Sequence variants of a nanobody designed against cofilin

The target is cofilin: MSSGVQPTQECLEKFQELKTGKKLTYVIYGLSEDKRSIVVLKASEDKDFDSFVAELPEKDCRWAVYDFEFTLPGGEGVRNKLCFIVWSPDDASVKNKMIFASSKEAIRRRLDGIHTEIQATDFSEITKDALFEKATRK

The starting binder is a nanobody, numbered sequentially along its chain: EVQLVESGGGLVQPGRSLTLSCAASGFIFSDALMGWYRQAPGKQRELVAAIFGSKTYYADSVKGRFTISRDNAKNSIYLQMNSLRPEDTALYYCAREVEVPGGSYNVWGQGTQVTVSS

Folding the sequences together gives this model.
């Protein structure tokens, strides 16, 4: 038996659509109802970061890819970086947290071009400032 | 009736080892997520290690020192605690996680005290 669950083909297709298509801002992934697959739960063109954060459940785990747009200081222009977000709140069940942890490599390995990874356990860790700091850290 | 009975606690010197045991009854053990939590005086109870099937989890503070295991034939889980430190002093609880719509809760044992002191 493998230790984690595998992403569906749609997971990969939505990632490519986000990465190359210039329309999607984020994709949210989670476990299927039977917990045997990683599935797409939402794909969105909404550029409002607060709308994205509102999609994250207080008592369940998610992965997400967010196309983070920011401006470098000193007028160096606008940059975009793909951020992989691991949402594992303290109030999620331990079973779900373990399934998510054991499945992370299965999805992460399919997501080429990720520059930044954020792991968050509460909403104070998922802010524009936190993404900016991670995206610009050397 | 679900019962979890811990044993194996005691007073030990820093650097020594202990093995905790938890005997379980009243549920289908092989399907359950089981865990060890600990609570030091004045602190909140924290997850130390968990086991579900062959998957394990460890808190960062105990990785490399503690090992959780299960024996389905004996309906038991164990916590091997090596290289014990004074900060490992706590009441250690065996727990079974029960999932419900919208969350989860734990069924707890009564706890076994581990004290690490010179």
């Amino acid at each position: 038996m493998s230790s984690g669950v595998q992403p569906t083909q749609e997971c990969l297709e939505k990632f490519q659509e986000l990465k190359t298509g210039k329309k999607l801002t984020y994709v949210i992934y989670g476990l299927s109802e039977d917990k045997r697959s990683i599935v797409v739960l939402k794909a969105s063109e909404d550029k409002d970061f607060d709308s994205f954060v509102a999609e994250l459940p207080e008592k369940d785990c998610r992965w997400a890819v967010y196309d983070f747009e920011f401006t470098l200081p000193g007028g160096e222009g606008v940059r975009n970086k793909l951020c992989f977000i691991v949402w594992s709140p303290d109030d999620a069940s331990v079973k779900n947290k373990m399934i998510f942890a054991s499945s992370k490599e299965a999805i992460r390995r399919r997501l080429d071009g990720i520059h930044t990874e954020i792991q968050a356990t509460d909403f104070s860790e998922i802010t524009k400032d936190a993404l900016f700091e991670k995206a610009t850290r050397k | 009736e679900v019962q979890l009975v811990e044993s194996g606690g005691g007073l030990v010197q820093p650097g020594r080892s202990l093995t905790l045991s938890c005997a379980a009854s009243g549920f289908i053990f092989s399907d359950a997520l089981m865990g060890w939590y600990r609570q030091a005086p004045g602190k909140q109870r924290e997850l130390v290690a968990a086991i579900f099937g062959s998957k394990t989890y460890y808190a960062d503070s105990v990785k490399g020192r503690f090992t959780i295991s299960r024996d389905n034939a004996k309906n038991s889980i164990y916590l091997q605690m090596n290289s014990l430190r004074p900060e490992d002093t706590a009441l250690y609880y065996c727990a079974r996680e029960v999932e419900v719509p919208g969350g989860s809760y734990n069924v707890w044992g009564q706890g076994t005290q581990v004290t690490v002191s010179s």

Nothing here is measured in the laboratory; all structures and outcomes are computed predictions.

The starting binder, which serves as the reference until a design outranks it, is changed by I51F and E97M. What follows for predicted binding is impairment. In the reference, Glu97 of the binder's CDR3 rests against target Ser93 and Val94 and hydrogen-bonds to the backbone of Val94 and Lys95, while Ile51 of CDR2 only grazes target Met98. The variant cannot be placed reliably on cofilin. Methionine is a poor substitute for a carboxylate as a hydrogen-bond acceptor, which may explain the loss, but the two effects are not separated. Neither change is kept.

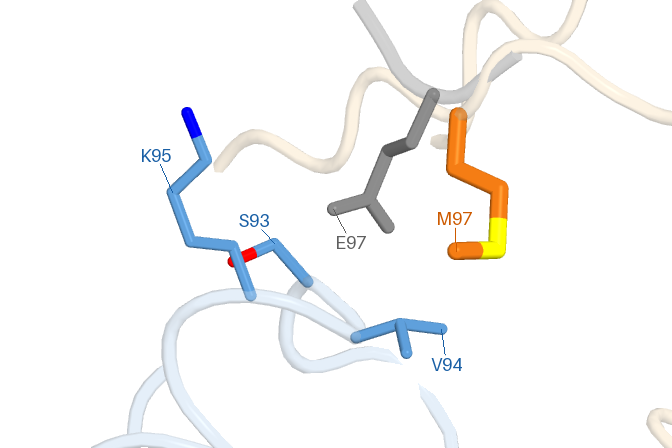
E97M, overlaid on the reference pose, beside target Ser93, Val94 and Lys95, with the old side chain gray, the new one orange and target residues blue. The close-ups each come from a single predicted structure, whose polar contacts are dashed; only those that persist from model to model count as bonds in the text.

The binder with D31E and E99L is predicted to be a much weaker hit than the reference. Binder Glu99, in CDR3, forms salt bridges with target Lys35 and Lys95 and a hydrogen bond to Ser93, whereas Asp31 in CDR1 only brushes target Lys95. Leucine can supply none of these polar interactions, making it the likelier cause, although the variant yields no dependable complex to inspect. Both changes are dropped.

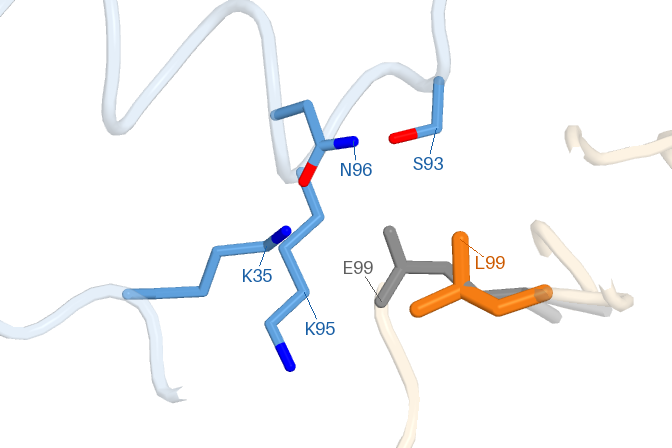
E99L beside target Lys35, Ser93, Lys95 and Asn96.

G102R leaves the nanobody a much weaker binder in the prediction and is discarded. Gly102 in CDR3 makes only marginal contact with target Lys59, and the position of the arginine is uncertain. So slight a contact does not explain the result. A positive charge near that lysine, or the loss of glycine's backbone flexibility, may be responsible.

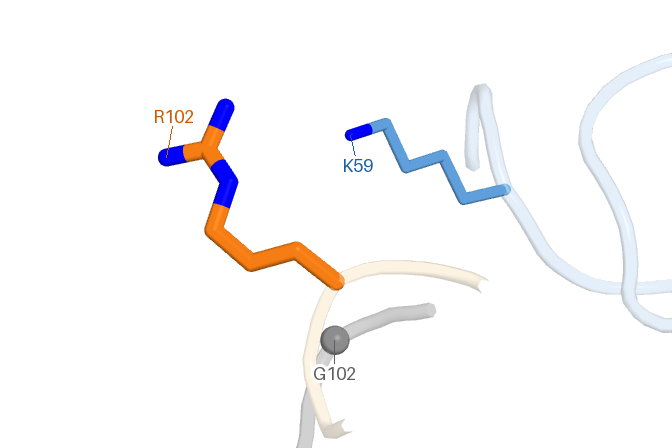
G102R, overlaid on the reference pose, beside target Lys59.

Assuming the binder acquires F52T, the complex is expected to be less stable. Phe52 in CDR2 lies against target Lys95, and with threonine no clear binding mode emerges. An aromatic ring offers a broad surface to the aliphatic part of a lysine, which a short, branched side chain probably cannot match. The binder keeps Phe52.

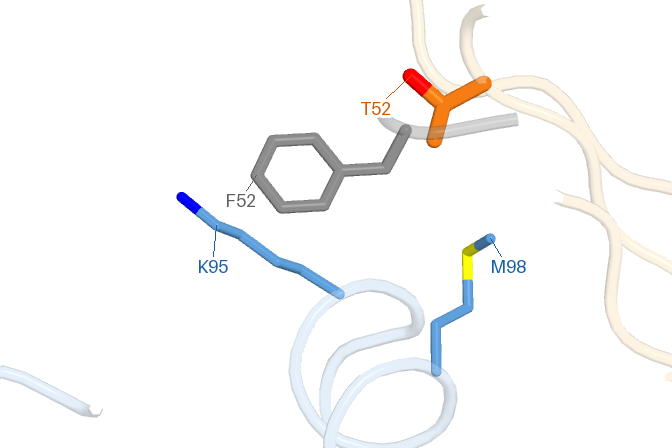
F52T beside target Lys95 and Met98.

According to the structural model, S104R greatly decreases binding to the target. Ser104 in CDR3 scarcely reaches target Ser93, and the variant has no trustworthy placement, so the contacts give little explanation. One possibility is that a long, positively charged side chain fits poorly against this target loop, within a site already rich in lysine. The reference stands.

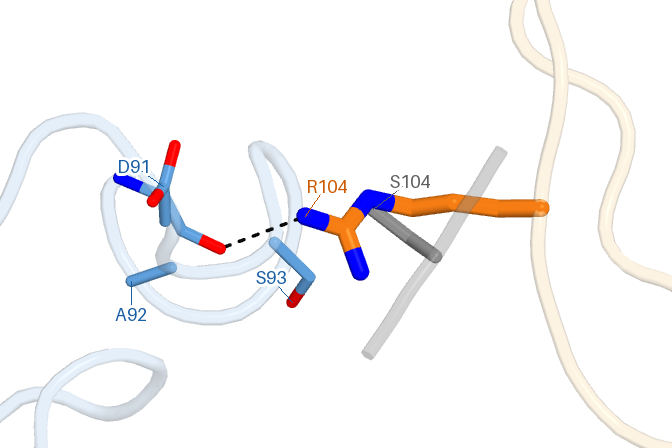
S104R beside target Asp91, Ala92 and Ser93.

The binder is next changed by E99T, and a large impairment of predicted binding follows. Threonine has a hydroxyl, but lacks the charge and reach with which binder Glu99 engages target Lys35, Lys95 and Ser93. No reliable complex is obtained, which suggests that polarity alone is insufficient here. The glutamate stays.

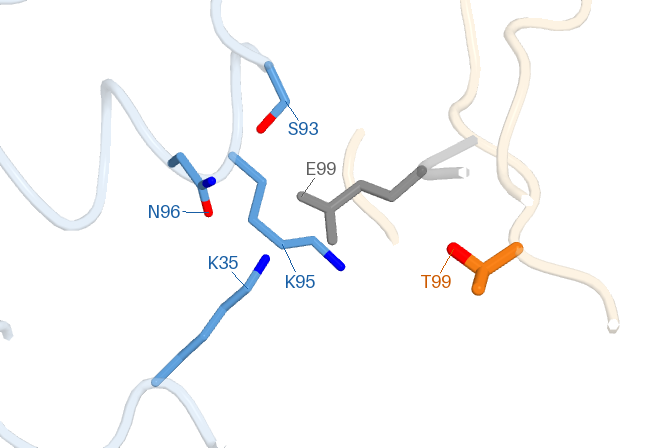
E99T, overlaid on the reference pose, beside target Lys35, Ser93, Lys95 and Asn96.

With E97L and E99W, the binder is computed to be a far weaker hit than the reference. Both CDR3 carboxylates give way to hydrophobic groups, and the bound arrangement becomes uncertain. The design presumably forfeits both the hydrogen bonds to the backbone of target Val94 and Lys95 and the salt bridges to target Lys35 and Lys95. It is not carried forward.

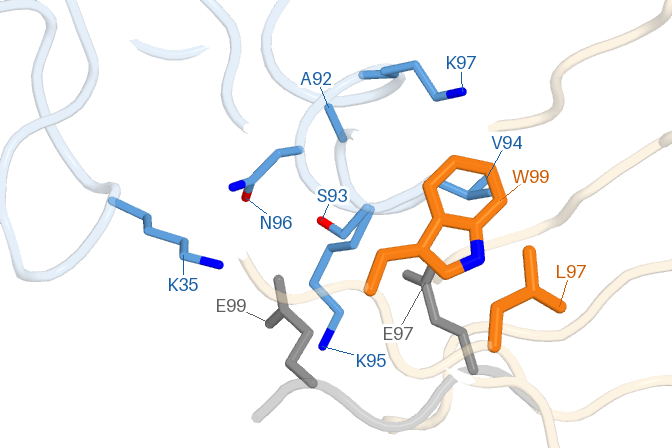
E97L and E99W, overlaid on the reference pose, beside target Lys35 and Ala92 through Lys97.

E99L on its own leaves the nanobody a far weaker predicted binder, with no dependable placement on cofilin. This change is therefore sufficient for a large loss without D31E. Leucine is roughly the size of glutamate, so the result points to a need for charge and hydrogen bonding opposite the target's lysines and Ser93. The reference is unchanged.

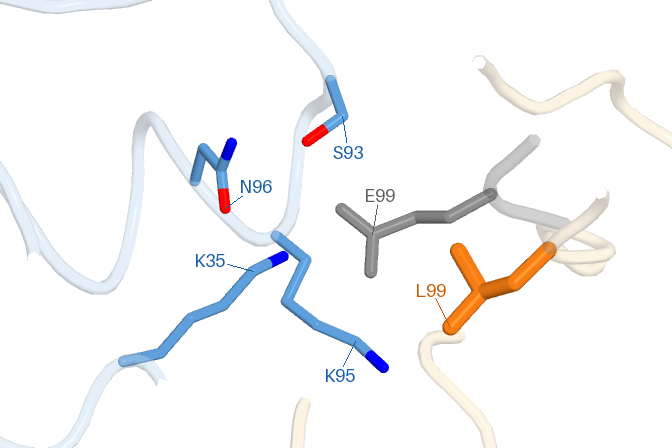
E99L, overlaid on the reference pose, beside target Lys35, Ser93, Lys95 and Asn96.

If the binder acquires L33W, the complex is expected to be much less stable. Leu33 in CDR1 sits against Val94, Lys95 and Met98 on a target helix. The contacts of the tryptophan cannot be assigned, but its indole is plausibly too large for this space and may hold neighbouring binder residues away from the helix. The change is set aside.

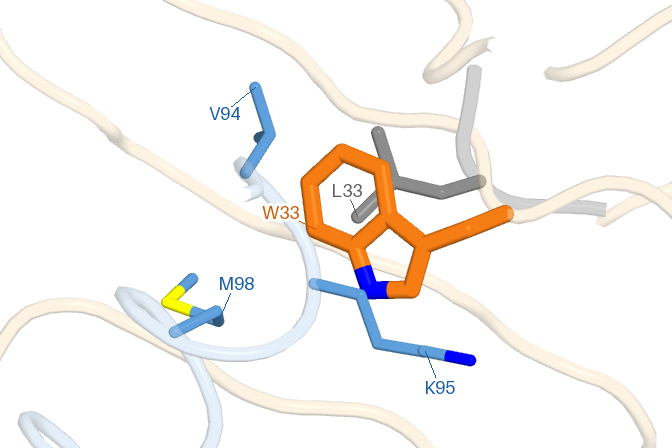
L33W beside target Val94, Lys95 and Met98.

In the structural model, A50Y together with S104N sharply decreases binding. Ala50 in CDR2 lightly touches target Val94 and Met98, as binder Ser104 does target Ser93, and the variant adopts no well-defined pose. A tyrosine in place of a methyl group could crowd the helix, although a contribution from the asparagine cannot be excluded. Neither is retained.

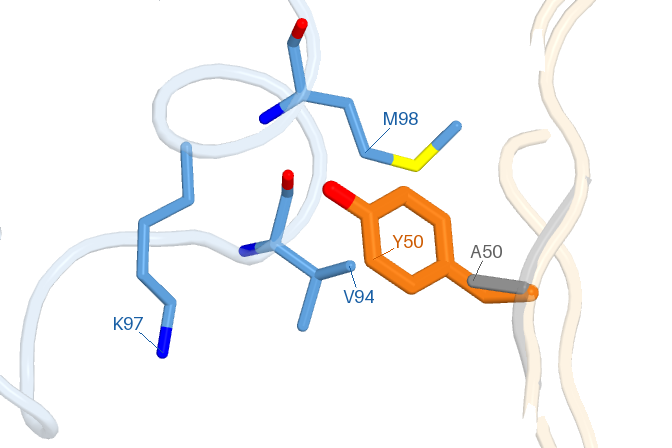
A50Y, overlaid on the reference pose, beside target Val94, Lys97 and Met98.

When the binder is changed by F52Q, the predicted consequence is impaired binding. Glutamine is longer than threonine, yet it too gives no reliable complex. The two results suggest that the flat, nonpolar face of binder Phe52 is what suits target Lys95, and the phenylalanine remains.

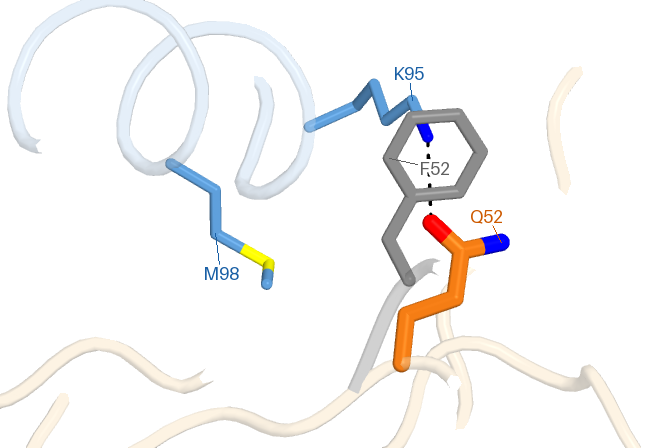
F52Q beside target Lys95 and Met98.

The binder with K55L and Y57M is predicted to be a stronger hit than the reference. Lys55 in CDR2 contacts target Ser3 and Ser102 and hydrogen-bonds to the Ser3 backbone. Leucine gives up that bond and the Ser102 contact, still touches Ser3, and adds packing against target Met98 and Ile99. Binder Met57 meets target Met98, as the tyrosine does. Better coverage of the helix's hydrophobic face is a likely explanation, perhaps helped by removing a positive charge, though neither change is tested alone. This design becomes the reference.

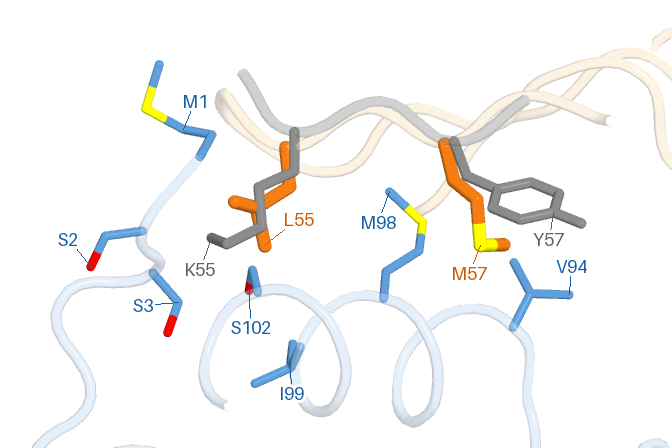
K55L and Y57M beside target Ser3, Val94, Met98, Ile99 and Ser102.

G53E and S104H leave the nanobody a stronger binder in the prediction. Position 53 in CDR2 has no persistent target contact as either glycine or glutamate. Where binder Ser104 only skims target Ser93, histidine lies against Ala92 and Ser93 and hydrogen-bonds to the backbone of Asp91 in the same target loop. Meanwhile binder Glu99 gains packing with target Ser93 and loses its salt bridge to Lys95. The contacts suggest that a compact, hydrogen-bonding ring suits this loop, but the added negative charge at position 53 could also help. Both changes are carried forward.

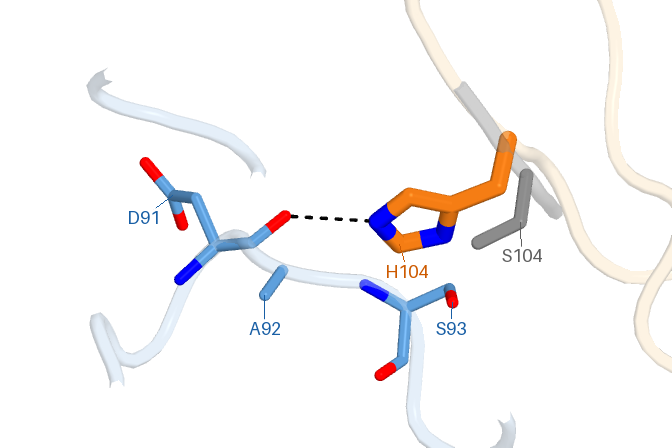
S104H beside target Asp91, Ala92 and Ser93.

Assuming this reference acquires L33T, the complex is expected to be more stable. Of the leucine's contacts with target Val94, Lys95 and Met98, threonine keeps only Lys95. Target Val94 now meets binder Met57 and parts from framework Leu47. The contacts do not clearly explain the gain, although a smaller residue may let the helix settle differently against the binder, consistent with the loss seen for tryptophan. Thr33 joins the reference.

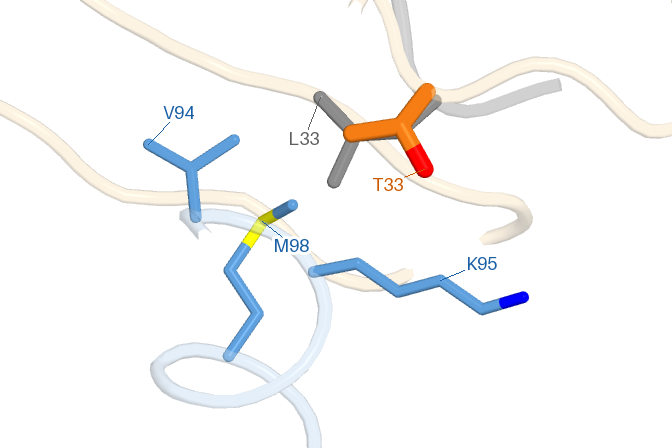
L33T beside target Val94, Lys95 and Met98.

According to the model, F52S with M57L decreases binding to the target. Binder Ser52 loses the ring's contact with target Lys95 and only grazes Met98. Binder Leu57 keeps the methionine's contacts with target Lys97 and Met98 but releases Val94, which again meets framework Leu47. The loss agrees with the other replacements of Phe52, though either change could contribute. Neither is adopted.

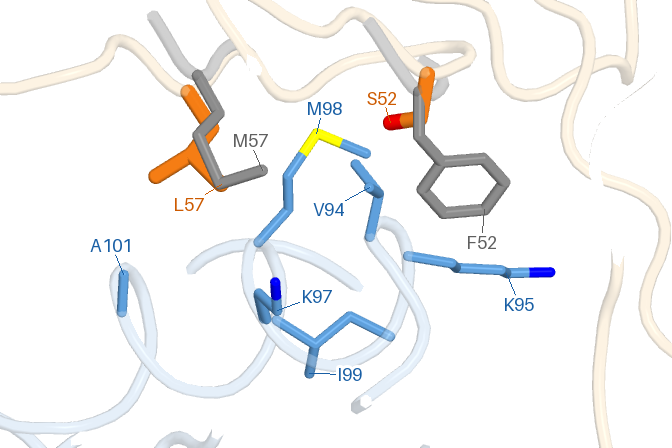
F52S and M57L beside target Val94, Lys95, Lys97 and Met98.

The binder is changed by L55S and M57L, and what follows for predicted binding is a large impairment. Binder Ser55 retains target Met98 but loses Ile99, while binder Leu57 retains Met98 but loses Val94 and Lys97. New contacts from binder Leu47 to target Val94 and from binder Phe52 to target Met98 apparently do not compensate. Reduced hydrophobic coverage of the helix is the probable cause, and the reference is kept.

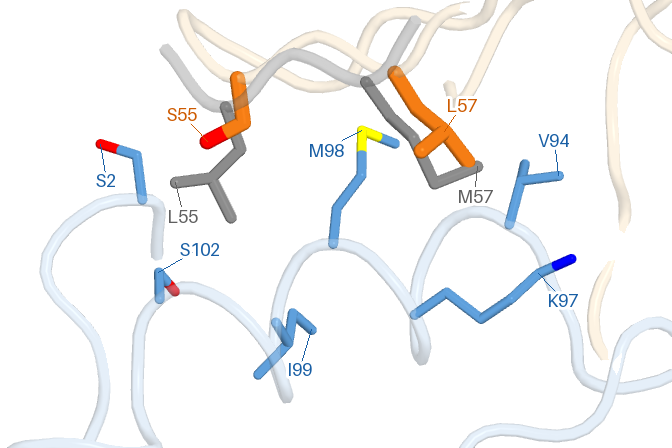
L55S and M57L beside target Val94, Lys97, Met98 and Ile99.

The best design of the series carries L33T, G53E, K55L, Y57M and S104H. It ranks far above the starting binder and has a confidently predicted interface. Its sequence is: EVQLVESGGGLVQPGRSLTLSCAASGFIFSDATMGWYRQAPGKQRELVAAIFESLTMYADSVKGRFTISRDNAKNSIYLQMNSLRPEDTALYYCAREVEVPGGHYNVWGQGTQVTVSS

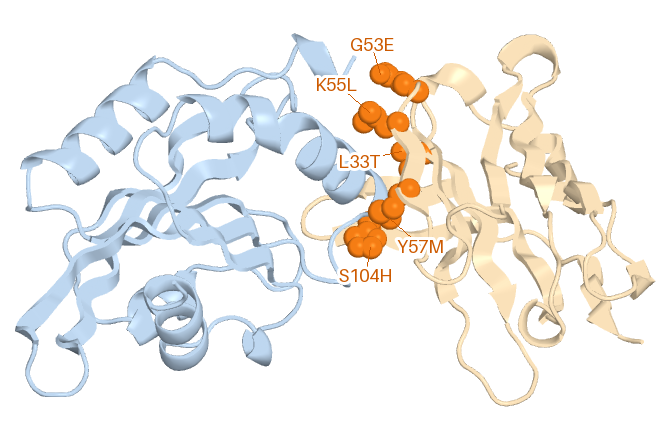
The whole final complex, with cofilin pale blue, the binder pale orange and the side chains that differ from the start as orange spheres.

The predictions favor a binder that meets cofilin with polar groups from CDR3 and nonpolar groups from CDR2. In CDR3, Glu99 pairs with target Lys35 and hydrogen-bonds to Ser93, and every design that replaces it fares much worse. Binder Glu97 holds the backbone of target Val94 and Lys95, and binder His104 holds that of target Asp91 and Ser93, although the support for both comes from paired changes. Against the target helix, the favored binder residues are an aromatic Phe52 and a small Thr33 at Lys95, a small Ala50 at Val94 and Met98, and hydrophobic Leu55 and Met57, which together span Val94, Lys97, Met98 and Ile99. The predictions disfavor removing the carboxylates at binder positions 97 and 99, placing a bulky ring at 33 or probably at 50, and introducing arginine at 102 or 104. They also disfavor polar replacements for Phe52, and serine at 55 combined with leucine at 57.